Target: large ribosomal subunit protein uL23 from *Treponema pallidum*, possibly one domain of it: MEHTDVVIAPVLTEKSNALRQQGKYVFRVAARATKIQIKQAVTQLFGVTVRRCTVMNVFGKKRRVRHRTGRTSGWKKAIVHVAAGQSIGVLERA
Starting binder, a nanobody, numbered sequentially from its first residue: DVQLVESGGGLVQPGGSLRLSCAASESISSIYLLAWYRQGPGEQRELVAVITKKGIAEYADSVKGRFTISRDNAKNMVYLLMSNLRPEDTAVYYCNRDPYSPWGQGTQVTVSS

The two are predicted to dock like this:
Amino acid sequence: MEHTDVVIAPVLTEKSNALRQQGKYVFRVAARATKIQIKQAVTQLFGVTVRRCTVMNVFGKKRRVRHRTGRTSGWKKAIVHVAAGQSIGVLERA
Amino acid sequence: DVQLVESGGGLVQPGGSLRLSCAASESISSIYLLAWYRQGPGEQRELVAVITKKGIAEYADSVKGRFTISRDNAKNMVYLLMSNLRPEDTAVYYCNRDPYSPWGQGTQVTVSS
């Protein structure tokens, strides 16, 4: 799995913006990605040292179509804490 | 370093639209993330939108549903389509790959009745 397949996109909510000020960055990641794969991908894509990676699954929404109930695809979120003095620059405020 | 030159700003009325352009001096096809930022009067520069190498876009909450970022790797261009503009969108807009790369002059967007 390529690093760009592991780290899908950054999350840019107000909560994630606040976390970036603490050196913590939120990403949408592949559903099958492990913490190790995520740490490696962030390191290679952005040139940073990852101190800690926390992962969580986000449920898909329920939806009904013609008497059937199903769920949209869920996704996995990762919070990546980078080493002190480092940053993922493209996501920083200037 | 890749040089990025912003253009397309101007004066618009509330509810109006503008398309900003960002021309790169070199190929952008290998750059994982490209972004638009803005700086309002007396404010810090803030991230507005980001687009991945694979074309996945993400937006700040304040512009979701109104702005669209895109990239054209063949033309070495990044775009920001702004719709339903509001006075609080008034700012100098910048395109960059990270805040440590040289900033361009930016392009002024003014939303005023």
Every structure here, and every gain, loss or tie in binding, is a computational estimate, not a measurement.

Looked at lysine 54 to glycine today. Predicted call: reduces binding. Lys54 sits in CDR2 of the binder, where its positive side chain forms a salt bridge with the target's Asp5. Gly54 has no side chain to put there, and it makes no steady contact with the target at all. Losing the charge pair is the likely reason for the drop. The swap is not kept, so the working design is still the starting sequence.

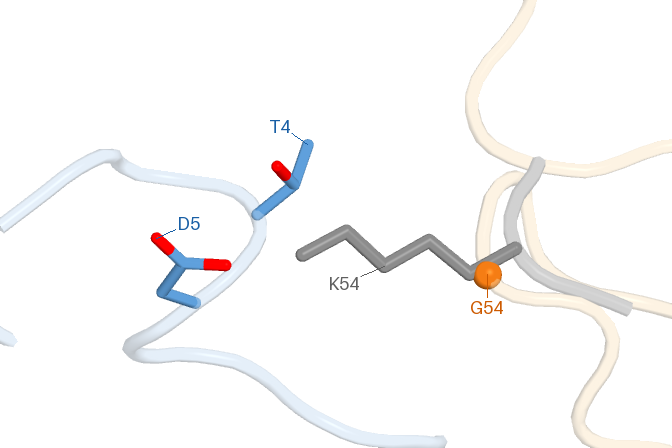
Lysine 54 to glycine beside target residues Thr4 and Asp5, with the old side chain in gray, the new one in orange and the target's residues in blue. Here and below, any dashes link polar atoms that lie close in one sampled model; a bond that most other predictions lack is treated as absent in the text.

If you make glutamate 58 to serine together with tyrosine 59 to phenylalanine in this binder, predicted binding to the target goes up. Both positions are in CDR2. Glu58 lies against the target's Ala9 and Leu12 and forms a salt bridge with its Arg28. Ser58 gives up that salt bridge and the Ala9 contact, stays against Leu12, and gains a hydrogen bond from its side chain to the backbone of Pro10. Residue 59 grazes Leu12 both before and after. The contacts that change are at 58, but the two swaps come together, so neither can be credited alone. Both are carried forward into the working design.

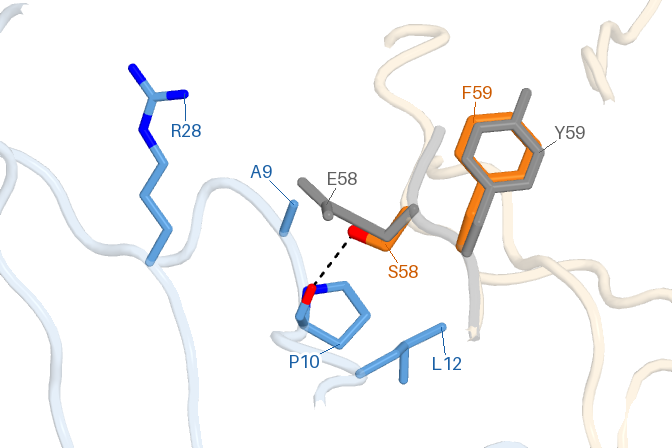
Glutamate 58 to serine and tyrosine 59 to phenylalanine, shown with target residues Ala9, Pro10, Leu12 and Arg28.

The complex formed by the target and the binder bearing serine 58 to aspartate is likely looser than with the working design. Asp58 still rests on the target's Leu12 and still makes a side-chain hydrogen bond to the target's backbone, but at Leu12 instead of Pro10. The contacts are therefore much alike. What differs is a negative charge placed among mostly nonpolar target residues with no salt bridge to pay for it, which may be the cost. Ser58 stays.

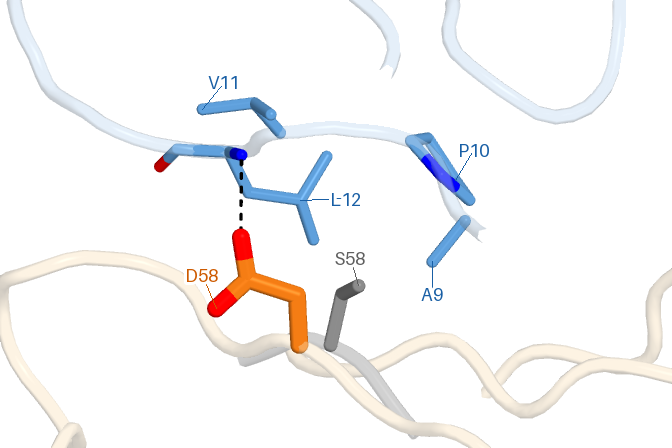
Serine 58 to aspartate, with target residues Ala9, Pro10, Val11 and Leu12.

Tyrosine 32 to phenylalanine is likely, relative to the working design, neutral for binding the target. Tyr32, in CDR1, lies against the target's Thr4, Leu45 and Phe46, and its side chain hydrogen-bonds to the backbone of Val7. Phe32 has no hydroxyl, so that bond goes, but the ring keeps all three neighbors and now also rests against Val7. The added nonpolar contact may offset the lost hydrogen bond. With no predicted gain, the swap is not carried forward and Tyr32 remains.

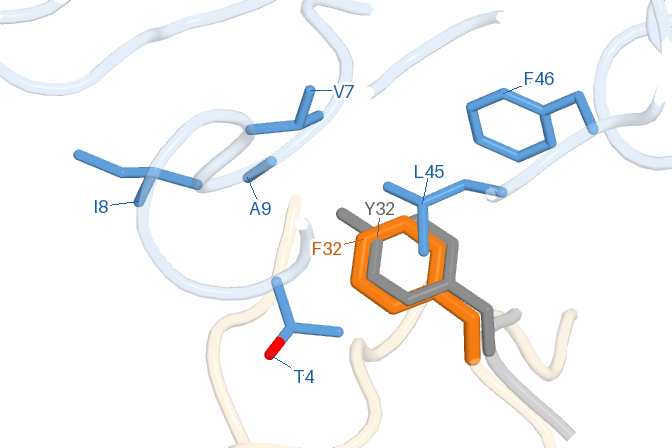
Tyrosine 32 to phenylalanine, with target residues Thr4, Val7, Ile8, Ala9, Leu45 and Phe46.

Looked at serine 58 to glycine today. Predicted call: reduces binding. This variant strips the CDR2 position of its side chain, and with it goes the hydrogen bond to the backbone of the target's Pro10. Gly58 only brushes Pro10 and Leu12, where Ser58 has firm contact with Leu12. The likely reason is simply that there is too little left to hold on with. The working design keeps Ser58.

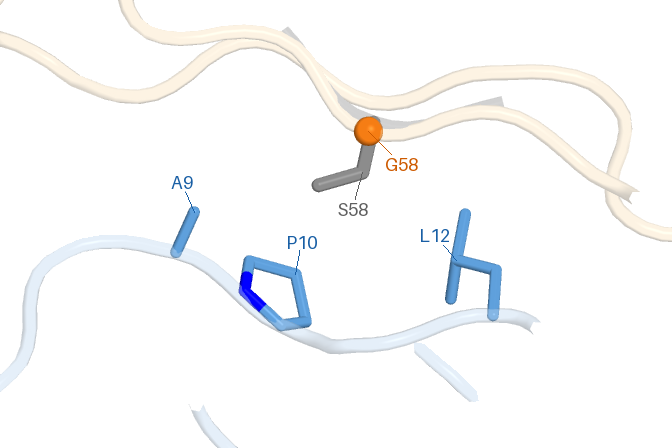
Serine 58 to glycine, with target residues Ala9, Pro10 and Leu12.

If you make tyrosine 32 to leucine together with threonine 52 to valine in this binder, predicted binding to the target goes down. Leu32 still sits on the target's Leu45 and Phe46 but loses Thr4 and the hydrogen bond to the Val7 backbone. In CDR2, Thr52 rests on the target's Ala9; Val52 makes only light contact with Ile8, Ala9 and Pro10. Elsewhere in the binder, Ser58 gains contact with Pro10 and Pro99 with Glu92, while Leu33 loses Pro10. Weaker contact at both swapped positions fits the result, but the pair can't be split. Neither swap is kept.

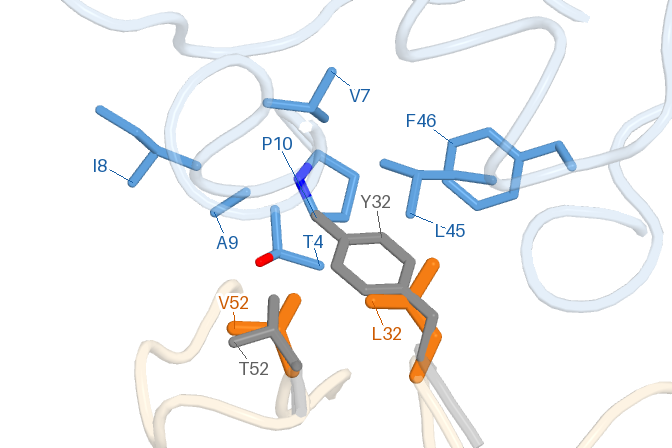
Tyrosine 32 to leucine and threonine 52 to valine, with target residues Thr4, Val7, Ile8, Ala9, Pro10, Leu45 and Phe46.

The complex formed by the target and the binder bearing threonine 52 to leucine is likely much looser than with the working design. Thr52 normally lies against the target's Ala9. With Leu52 the model can't settle on a reliable placement for the binder, so there are no new contacts to read. Leucine is bulkier than threonine and lacks its hydroxyl, and the extra bulk may not fit here, though that is only a guess. Thr52 stays in the working design.

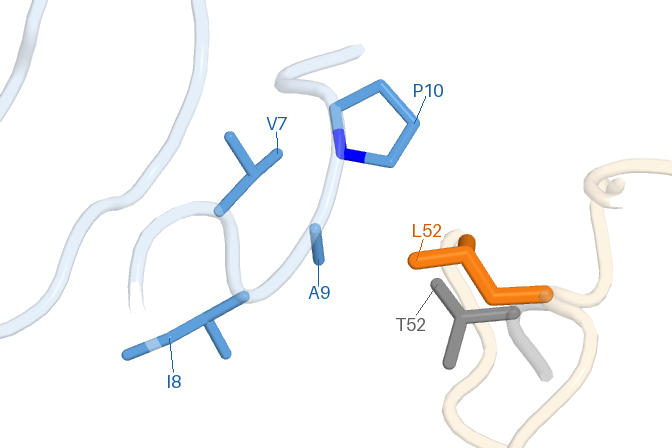
Threonine 52 to leucine, with target residues Val7, Ile8, Ala9 and Pro10.

Proline 99 to isoleucine is likely, relative to the working design, beneficial for binding the target. Pro99, in CDR3, touches the target's Gly89 and Ala94. Ile99 keeps both, reaches Glu92 and Arg93 as well, and adds a hydrogen bond between its own backbone and that of Gly89. The broader nonpolar contact and the extra backbone bond together offer a plausible reason. The swap is carried forward, so the working design now has Ser58, Phe59 and Ile99.

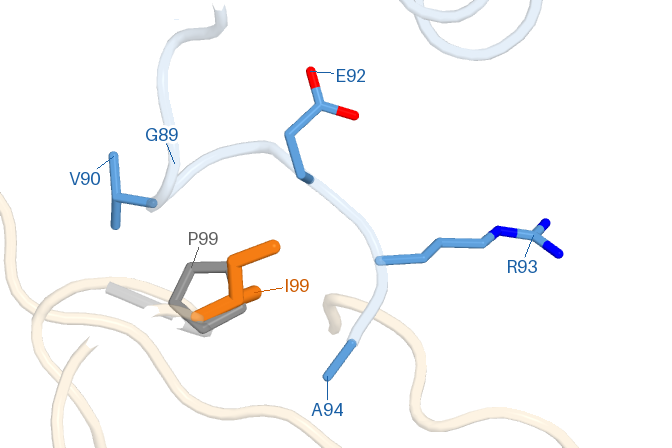
Proline 99 to isoleucine, with target residues Gly89, Val90, Glu92, Arg93 and Ala94.

Looked at alanine 35 to isoleucine today. Predicted call: reduces binding. Ala35, in CDR1, only skims the target's Val90, while Ile35 presses firmly against it. That local gain comes with losses nearby: the binder's Leu33 no longer touches Val90, Lys54 loses Thr4, and Asp98 loses Gly89. The larger side chain probably crowds its neighbors out of place. Ala35 stays.

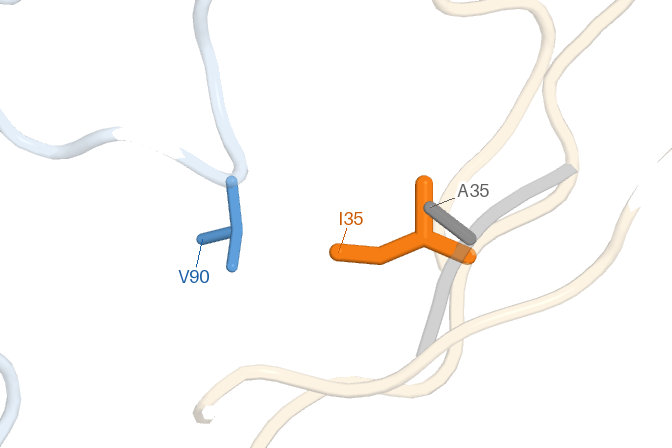
Alanine 35 to isoleucine, with target residue Val90.

If you make leucine 33 to serine in this binder, predicted binding to the target goes down. Leu33, in CDR1, sits against three nonpolar target residues: Pro10, Phe46 and Val90. Ser33 keeps only Val90. The binder's Ser58 picks up contact with Pro10, which evidently doesn't make up the difference in the prediction. A small polar side chain is likely a poor substitute for leucine among these neighbors. The working design keeps Leu33.

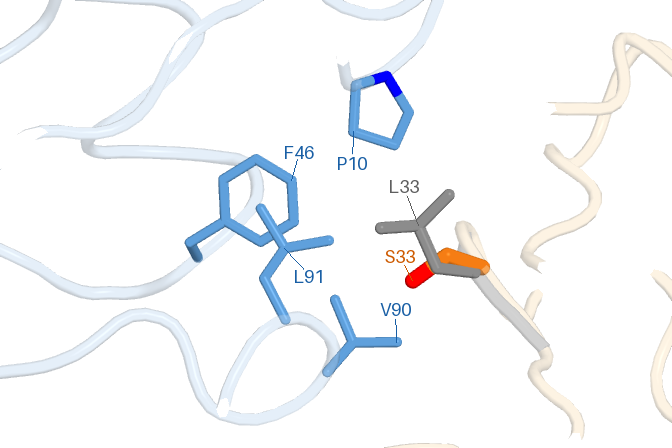
Leucine 33 to serine, with target residues Pro10, Phe46, Val90 and Leu91.

The complex formed by the target and the binder bearing leucine 33 to lysine is likely far looser than with the working design. No dependable placement of this variant on the target comes out of the modelling, so the contacts of Lys33 can't be described. The old contacts suggest why: Leu33 lies among Pro10, Phe46 and Val90 of the target, and none of these can pair with a positive charge. Leu33 stays.

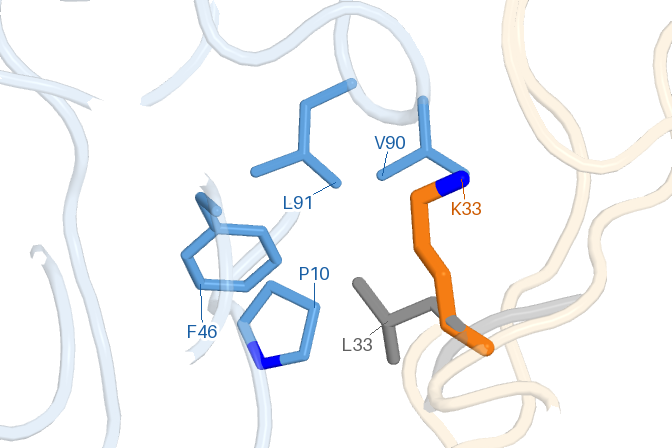
Leucine 33 to lysine, with the variant laid onto the earlier design's pose, near target residues Pro10, Phe46, Val90 and Leu91.

Tyrosine 32 to leucine together with aspartate 98 to alanine is likely, relative to the working design, strongly detrimental to binding the target. Leu32 again keeps the target's Leu45 and Phe46 and loses Thr4 and the Val7 backbone bond. In CDR3, Asp98 rests on Gly89 and Val90, which Ala98 only grazes. The damage spreads: the binder's Leu33 loses Pro10, and Ile99 loses both its backbone bond to Gly89 and its contact with Glu92. Losses this widespread fit a large drop but don't divide it between the swaps. Neither is kept.

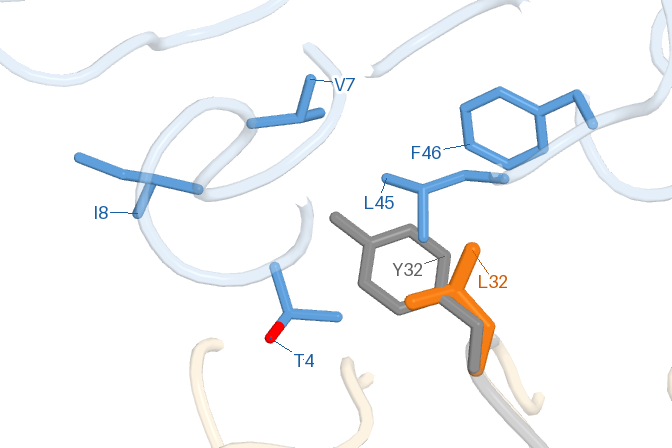
Tyrosine 32 to leucine, with target residues Thr4, Val7, Ile8, Leu45 and Phe46.

Looked at serine 58 to glycine again today, this time with Ile99 in the working design. Predicted call: reduces binding. The contacts change as they do without Ile99: the side-chain hydrogen bond to the Pro10 backbone disappears, and Gly58 merely skims the target's Pro10 and Leu12. The changed CDR3 doesn't remove the need for a side chain here, it seems. Ser58 stays.

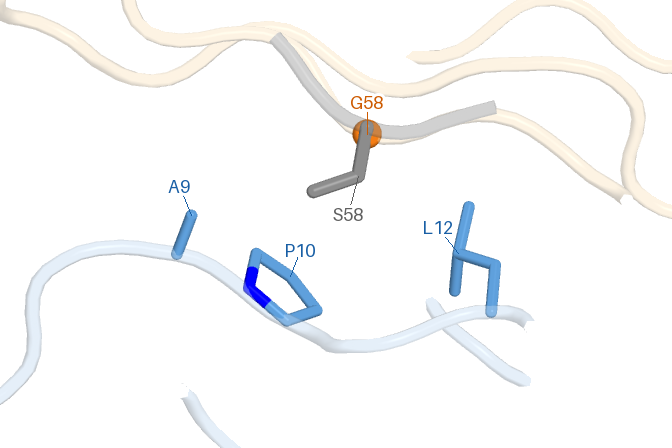
Serine 58 to glycine in the design carrying Ile99, with target residues Ala9, Pro10 and Leu12.

If you make lysine 54 to aspartate in this binder, predicted binding to the target goes down. In the working design Lys54 touches the target's Thr4 and holds the salt bridge with Asp5. Asp54 loses that bridge and keeps only a faint contact with Thr4. The swap also sets a negative side chain where its former partner is negative, so repulsion may add to the loss. Lys54 stays.

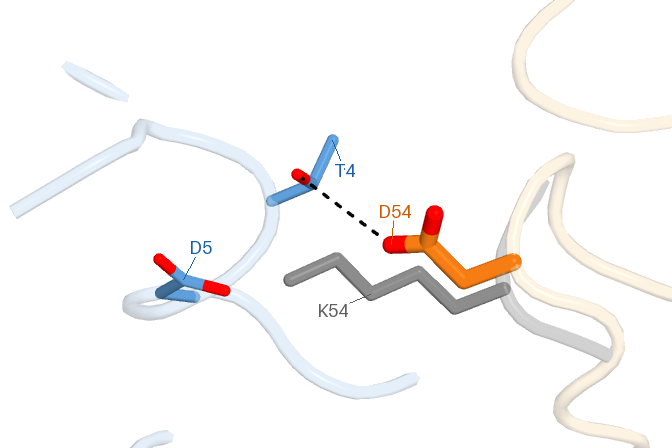
Lysine 54 to aspartate, with target residues Thr4 and Asp5.

The complex formed by the target and the binder bearing isoleucine 99 to valine is likely no different from the working design's. Val99 keeps the backbone hydrogen bond with the target's Gly89 and the contacts with Gly89, Glu92 and Ala94, losing only Arg93. Valine is slightly smaller but just as nonpolar, which probably explains the tie. The swap isn't carried forward, and Ile99 remains.

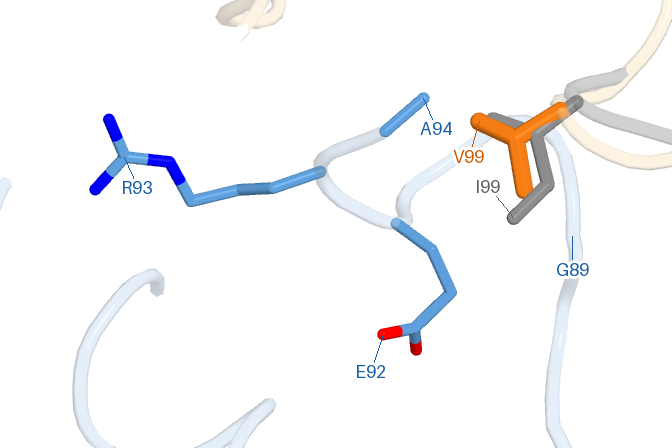
Isoleucine 99 to valine, with target residues Gly89, Glu92, Arg93 and Ala94.

Tyrosine 100 to arginine is likely, relative to the working design, beneficial for binding the target. Tyr100, in CDR3, hydrogen-bonds to the target's Ser87 and rests on Gly89. Arg100 only grazes both, and the neighboring Asp98 loses its contact with Val90. On contacts alone this looks like a loss, so they don't explain the predicted gain. The swap is carried forward, and the working design now has Ser58, Phe59, Ile99 and Arg100.

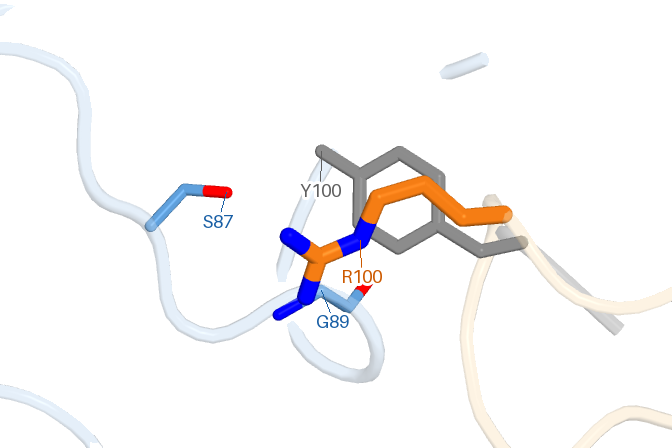
Tyrosine 100 to arginine, with target residues Ser87 and Gly89.

Looked at tyrosine 32 to tryptophan together with arginine 100 to lysine today. Predicted call: reduces binding. Trp32 lies against the target's Thr4, Val7, Leu45 and Phe46 but has lost the hydrogen bond to the Val7 backbone. Lys100 makes no steady contact, where Arg100 has only a light one. The binder's Asp61 gains contact with Glu14. None of this clearly accounts for the drop, and the two swaps can't be told apart. Tyr32 and Arg100 both stay.

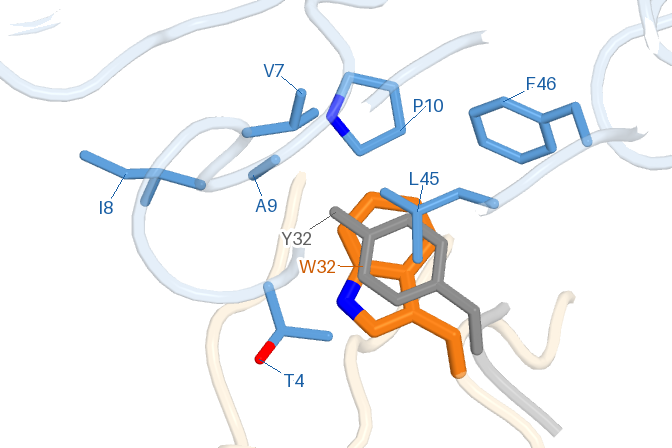
Tyrosine 32 to tryptophan, with target residues Thr4, Val7, Ile8, Ala9, Pro10, Leu45 and Phe46.

If you make serine 58 to proline in this binder, predicted binding to the target goes down. Pro58 touches more of the target than Ser58 does, resting on Ala9, Pro10 and Leu12, but it can't make the side-chain hydrogen bond to the Pro10 backbone. Around it, the binder's Ile56 moves from Ile8 to Ala9, Lys54 loses Thr4, and Asp61 loses Thr13. The missing hydrogen bond is a likely part of the cost. Ser58 stays.

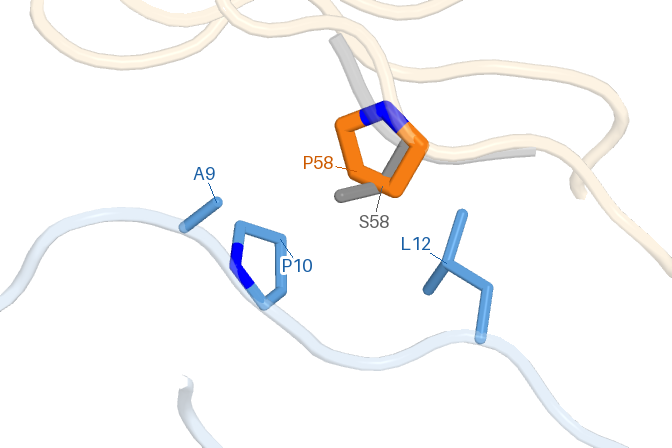
Serine 58 to proline, with target residues Ala9, Pro10 and Leu12.

The working design at this point is the best overall. It differs from the start by glutamate 58 to serine, tyrosine 59 to phenylalanine, proline 99 to isoleucine and tyrosine 100 to arginine, and it is predicted to bind far better than the starting binder.
Final design: DVQLVESGGGLVQPGGSLRLSCAASESISSIYLLAWYRQGPGEQRELVAVITKKGIASFADSVKGRFTISRDNAKNMVYLLMSNLRPEDTAVYYCNRDIRSPWGQGTQVTVSS

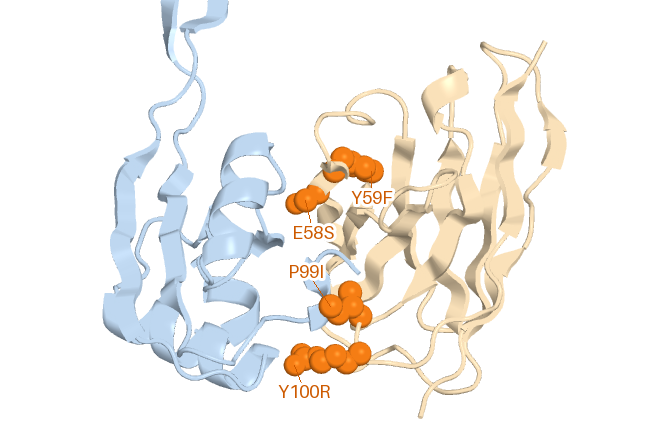
The whole final complex, with the target in pale blue, the binder in pale orange, and the side chains that differ from the start as orange spheres.

What the predictions favor for this target is a nonpolar core with a few well-placed polar contacts. At 33, keep leucine against the target's Pro10, Phe46 and Val90: serine costs binding and lysine costs far more. At 32, an aromatic ring suits Thr4, Leu45 and Phe46, and tyrosine and phenylalanine come out level. Leucine and tryptophan appear there only in losing pairs, so their own effects are unsettled. Keep 35 small, since isoleucine disturbs its neighbors.

In CDR2, position 54 wants a positive charge for the target's Asp5; glycine and aspartate both lose it. Position 58 wants a small, uncharged side chain that can hydrogen-bond to the Pro10 backbone. Glycine, proline and aspartate all do worse than serine there, while the gain over glutamate is shared with the swap at 59. Threonine suits 52, and leucine is to be avoided; valine is tested only alongside another swap.

In CDR3, a branched nonpolar residue at 99 serves well along the target's Gly89 to Ala94 stretch, with isoleucine and valine equal and isoleucine better than proline. Arginine is favored over tyrosine at 100, for reasons the contacts don't show. Asp98 touches Gly89, but its worth is never isolated. Tyr37, Arg45, Leu47, Val50 and Trp103 of the binder also contact the target and are never varied, so their contribution is an open question. So is that of Asp61, which bonds to the Glu14 backbone yet sits near that residue's like charge.